Scientist: The target is a KfrA N-terminal DNA-binding domain-containing protein from Betaproteobacteria: MLARLLRRLLGRQRPLPPASPEERARRLIAAIDAGGIPLNPIALNRLARELGLEVSRQARPEETVARIRALVARL

The starting minibinder is: DDDEVAALMLVFAFVFFPDASLDGRLQRLGEDTWELEIRLPDGRTKRMVASRVKDDGKPRYGFFIFDDDDDD

In silico complex, binder last:
Amino acid sequence: MLARLLRRLLGRQRPLPPASPEERARRLIAAIDAGGIPLNPIALNRLARELGLEVSRQARPEETVARIRALVARL
Amino acid sequence: DDDEVAALMLVFAFVFFPDASLDGRLQRLGEDTWELEIRLPDGRTKRMVASRVKDDGKPRYGFFIFDDDDDD
Repeated sequence: MLARLLRRLLGRQRPLPPASPEERARRLIAAIDAGGIPLNPIALNRLARELGLEVSRQARPEETVARIRALVARL
Repeated sequence: DDDEVAALMLVFAFVFFPDASLDGRLQRLGEDTWELEIRLPDGRTKRMVASRVKDDGKPRYGFFIFDDDDDD
């Protein structure tokens, strides 16, 4: 019921311009604080590169999260 | 619970795929496992799997994003 209503209301398929990488990083950190653990290094590293970080494909996800968290804390 | 996981899955979906469609399918795969199908505007799909991690005192949810193709 609620999911169907949300889909209709948010079914505006022409999205506003995507959130900036900084805003997406802030949302990422909030989700991690809520208990989420991003285990896919590929997608996480992509966001980090959008933020201007140089990350190895071999970097551990928790290491990349810590760098993003430090960056978000300085915003 | 299921609402908490669904909210987190949606946040991660839009964080990693900001142009994703909200009409992707959310499916429970098991007691501790959920799958979200993420649809992109170009018709491709991505799969995100969330698993509840048994913890020493704090419930946590691990999120994996699986691609059918390599997305280096």

Nothing here has been made or tested; structures and binding effects alike are predictions.

Would a Phe63Ile variant be expected to outbind the starting design?

Colleague: Most likely, yes, so it becomes the parent. In the binder's fourth strand, residue 63 stops touching target Gly36 but keeps its backbone hydrogen bonds to Ile37 and Leu39. Isoleucine favors strands, and its smaller size may help the binder's helix settle: Leu8, Phe12 and Phe14 all gain contacts.

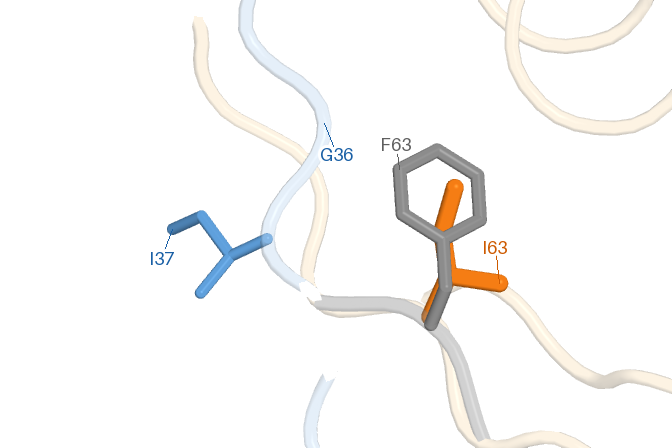
Phe63Ile beside Gly36 and Ile37, with the old side chain gray, the new orange and target residues blue. Here and below, any dashes link polar atoms that lie close in one sampled model; the text follows the consensus of the predictions, so the two can differ.

Scientist: Does Asp23Leu/Tyr61Trp/Ile65Val push predicted affinity up or down?

Colleague: Down. Loop residue Leu23 reaches target Leu10, and strand positions 61 and 65 keep their backbone bonds. But binder Phe14 loses target Ala19 and Arg27, and Phe16 loses Leu28. No single change can be blamed.

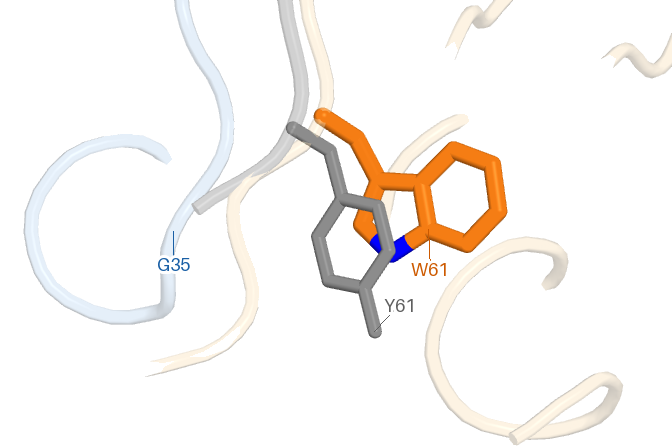
Tyr61Trp near target Gly35.

Scientist: Does Phe14Glu/Val15Glu/Leu22Arg retain less modelled affinity than the parent?

Colleague: Yes, far less. On the helix, Glu14 loses all steady contact, while Glu15 forms a salt bridge with target Arg27 but lets go of Leu28. Loop residue 22 leaves target Leu10. The ion pair apparently cannot repay the lost hydrophobic packing.

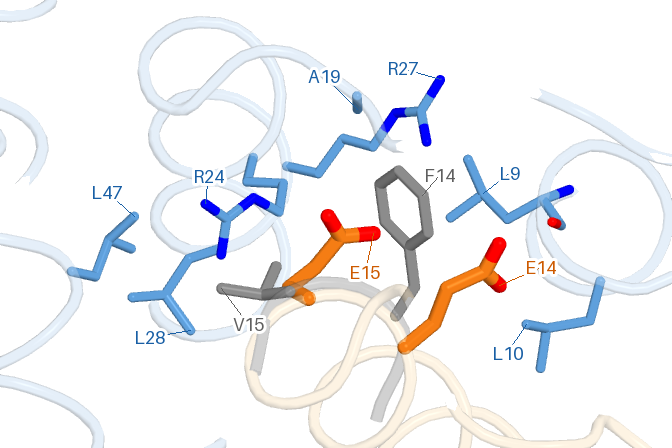
Val15Glu and Phe14Glu with target residues including Arg24, Arg27 and Leu28.

Scientist: Would Arg60Lys be predicted to beat the parent?

Colleague: Probably not; they'd be even, so the parent stays. Both long, positive side chains lie against target Ile37 from the fourth strand, suggesting that arginine's tip is dispensable.

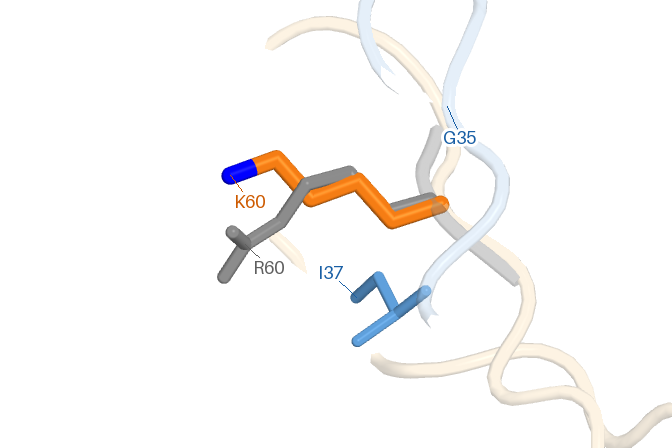
Arg60Lys beside target Gly35 and Ile37.

Scientist: Which way does Lys54Leu/Arg60Lys/Phe64Asp move computed affinity?

Colleague: Up, and all three carry forward. In the fourth strand, Asp64 still touches target Leu39 and now hydrogen-bonds to Asn40, while Lys60 adds Gly35. Leu54, in the third strand, has no steady contact. The new hydrogen bond is a plausible cause, though this step doesn't isolate it.

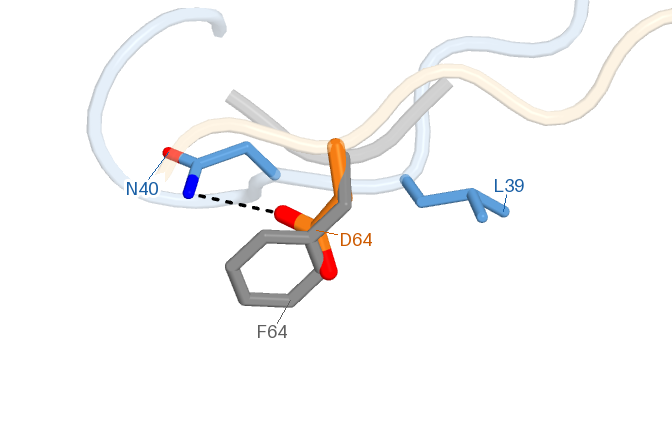
Phe64Asp with target Leu39 and Asn40.

Scientist: Is Val11Thr/Glu37Arg predicted to hold the target less tightly?

Colleague: No, more tightly, making it the new parent. Helix residue Thr11, shaped like valine but more polar, keeps touching target Arg27 and Ala31. Binder position 37, in the second strand, has no steady contact before or after. The contacts don't explain this gain.

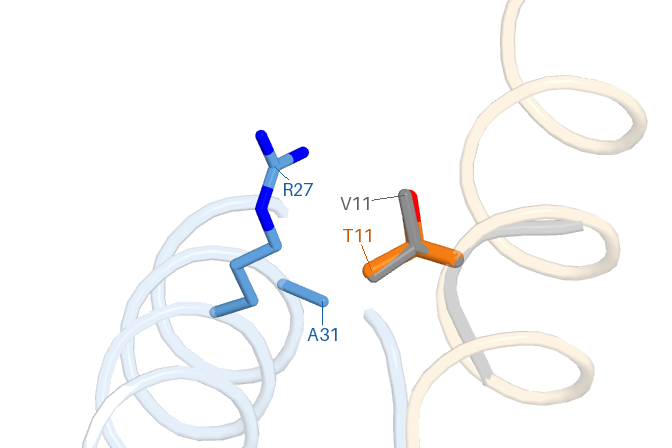
Val11Thr against target Arg27 and Ala31.

Scientist: If Phe14Asp/Phe17Tyr/Ile65Asp were built, should it outbind the parent?

Colleague: Probably not; it's predicted to fall short. Asp14 trades packing on target Ala19, Arg24 and Arg27 for a salt bridge to Arg27. Loop residue Tyr17 only grazes the target. Asp65 hydrogen-bonds to target Asn40, but the backbone bond from 65 disappears, as does Asp64's bond.

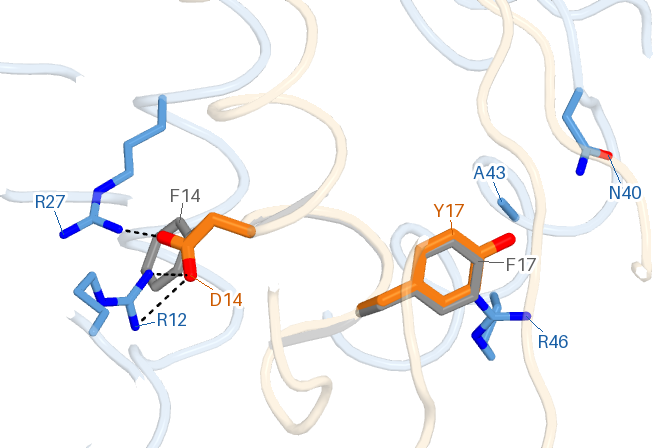
Phe14Asp and Phe17Tyr near target Arg27, Asn40 and Arg46, with the old binder overlaid on the new pose.

Scientist: What's your view on Leu36Ala/Gly62Ala/Ile65Asp: predicted affinity up or down?

Colleague: Down. In the fourth strand, Ala62 gains packing on target Leu39, but the same two bonds to Asn40 give way to Asp65's. Binder residue 36 stays off the interface, though shrinking it could loosen the second strand's packing.

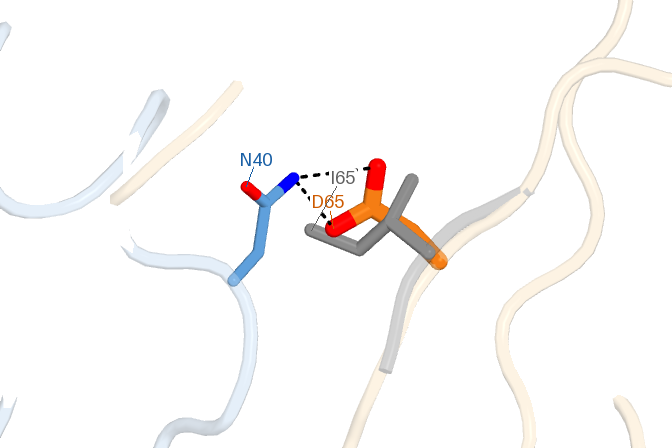
Ile65Asp at target Asn40, with the old binder overlaid on the new pose.

Scientist: Does Ile65Asp alone retain less computed affinity?

Colleague: Yes, it retains less, although binder Phe16 picks up target Pro38. This change suffices to disrupt the original bonds to Asn40. Adjacent aspartates may compete for that residue, and aspartate suits a strand less well than isoleucine.

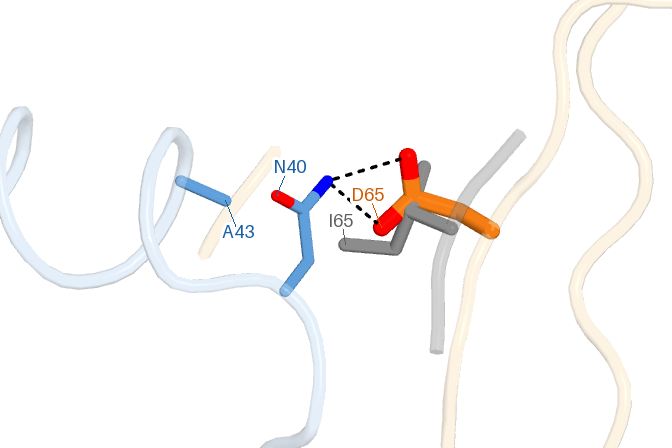
Ile65Asp near target Asn40 and Ala43.

Scientist: Would you expect Phe14Asp/Ile65Asp to beat the parent?

Colleague: Probably not; it models as weaker. Asp14 again swaps ring packing for a salt bridge to target Arg27, which fails to offset the apparent cost of Asp65 rearranging the bonds to Asn40.

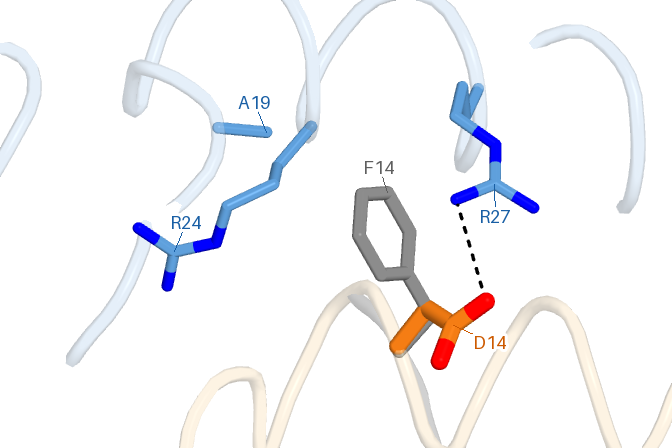
Phe14Asp with target Ala19, Arg24 and Arg27.

Scientist: Does Glu4Phe raise or lower predicted affinity?

Colleague: Neither, it seems, so it isn't kept. Near the helix's start, the ring rests on target Ala34, which glutamate only brushes. Binder Leu8 gains Gly36, but Phe14 loses Ala19 and Arg24, so the effects may cancel.

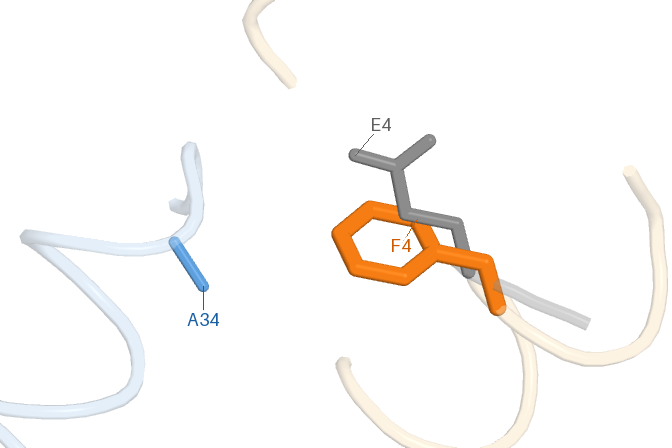
Glu4Phe by target Ala34, with the old binder overlaid on the new pose.

Scientist: Does Leu8Ala/Tyr61Trp/Ile63Leu give up any modelled affinity?

Colleague: Yes, a great deal. Helix residue Ala8 no longer reaches target Ala31 and Ala34, and the binder shifts, although 61 and 63 keep their backbone bonds. Losing leucine's bulk is a likely contributor, but Trp61 also appears in an earlier weaker variant.

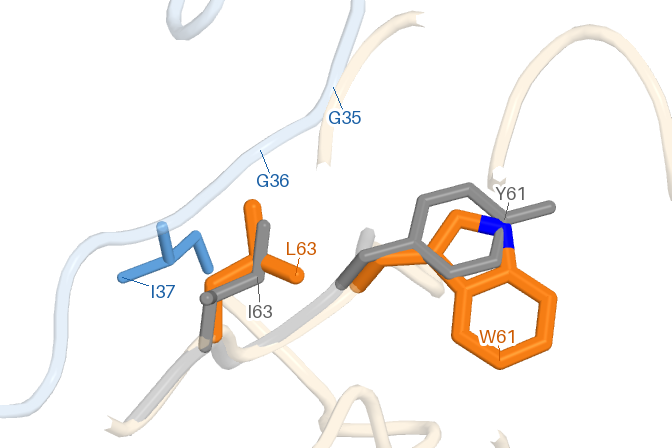
Ile63Leu and Tyr61Trp along target Gly35, Gly36 and Ile37, with the old binder overlaid on the new pose.

Scientist: Should Asp23Leu/Asp69Ala outdo the parent in predicted binding?

Colleague: Probably not; they'd be level, and the parent stands. Neither loop position holds a steady target contact before or after, so these two negative charges seem to matter little.

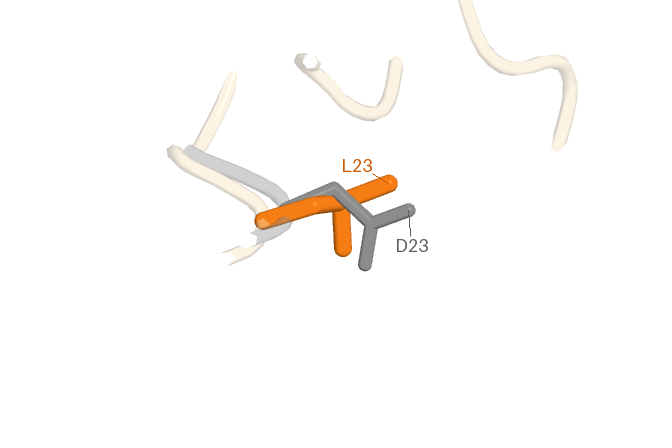
Asp23Leu, with no target residue close enough to draw.

Scientist: And Phe12Tyr/Ile63Gln/Asp64Glu: computed affinity up or down?

Colleague: Sharply down. Helix residue Tyr12 loses target Ile37, and its hydroxyl may be unwelcome in that nonpolar patch. Gln63 keeps its backbone bonds, but the longer Glu64 drops the bond to target Asn40, and Ile65 loses its own. Any of the three could contribute.

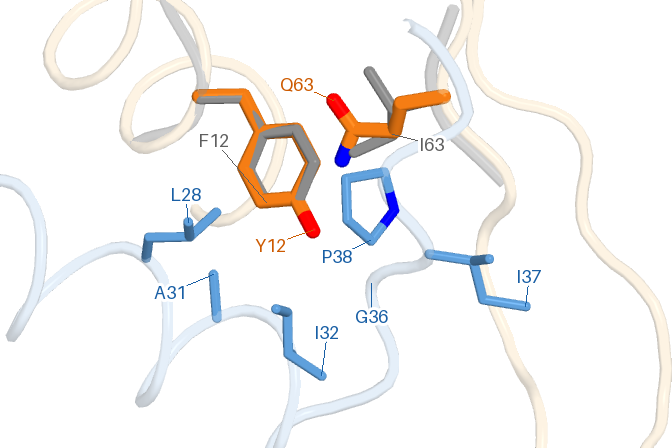
Phe12Tyr and Ile63Gln near target Leu28, Ala31, Ile37 and Pro38, with the old binder overlaid on the new pose.

Scientist: Is Phe14Leu/Phe17Gln/Pro18His predicted to retain less affinity?

Colleague: Yes, much less. Leu14 merely skims target Arg24, Gln17 loses a faint contact with Arg46, and the binder shifts, though His18 still touches Arg24. Replacing a ring and a rigid proline may unsettle the loop after the helix.

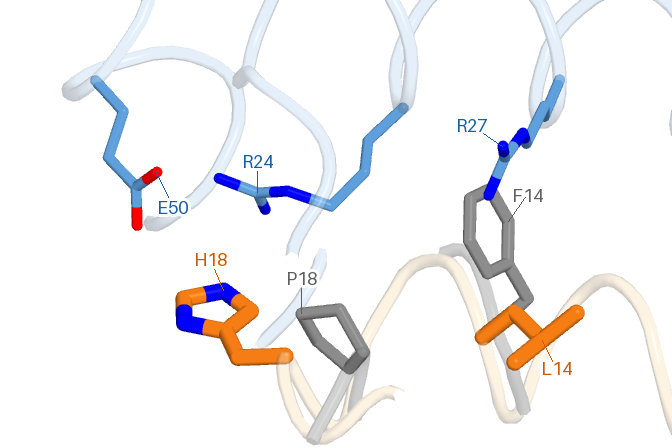
Phe14Leu and Pro18His near target Arg24, Arg27 and Glu50, with the old binder overlaid on the new pose.

Scientist: Would Phe14Asp by itself be expected to beat the parent?

Colleague: Probably not; they'd be even, so it isn't adopted. The salt bridge to target Arg27 seems to compensate for the ring's packing. That points to Asp65 as the liability when the two are combined.

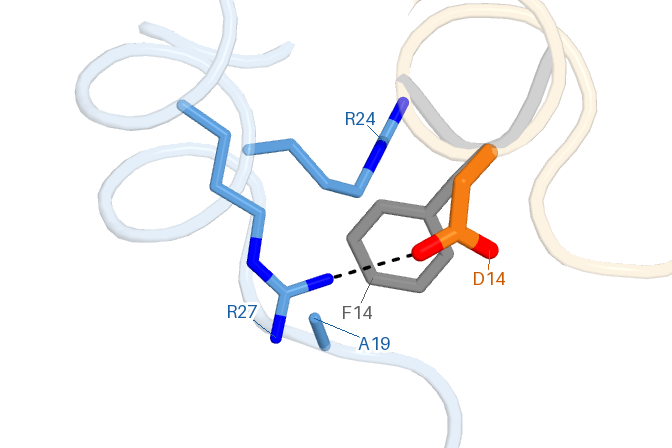
Phe14Asp beside target Ala19, Arg24 and Arg27.

Scientist: Which design comes out best?

Colleague: The one carrying Val11Thr/Glu37Arg/Lys54Leu/Arg60Lys/Phe63Ile/Phe64Asp, predicted to bind far better than the start, with a confidently modelled interface: DDDEVAALMLTFAFVFFPDASLDGRLQRLGEDTWELRIRLPDGRTKRMVASRVLDDGKPKYGIDIFDDDDDD

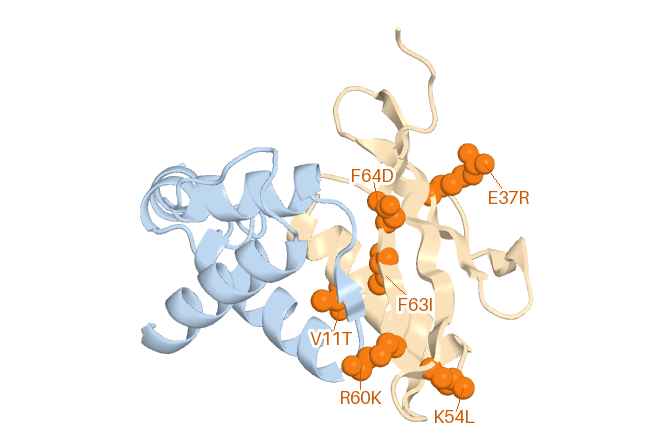
The final complex, target pale blue and binder pale orange, with changed side chains as orange spheres.

Scientist: So what does this target want?

Colleague: The predictions favor a hydrophobic helix face beside a pairing strand. Binder Leu8, Phe12, Val15 and Phe16 cover the target patch around Leu28, Ala31, Pro38 and Leu44, while Thr11 and Pro18 meet Arg27 and Arg24. Position 14 accepts phenylalanine or an aspartate paired with Arg27.

In the strand, Tyr61 and Ile63 make backbone bonds to target Gly35, Ile37 and Leu39, with isoleucine preferred over phenylalanine at 63. Position 60 takes lysine or arginine, and a short Asp64 followed by hydrophobic Ile65 holds target Asn40.

Avoid aspartate at 65. On the weaker evidence of combined changes, also avoid shrinking Leu8, adding polarity at 12, 15 or 63, enlarging 61, lengthening 64, or replacing Phe17 and Pro18.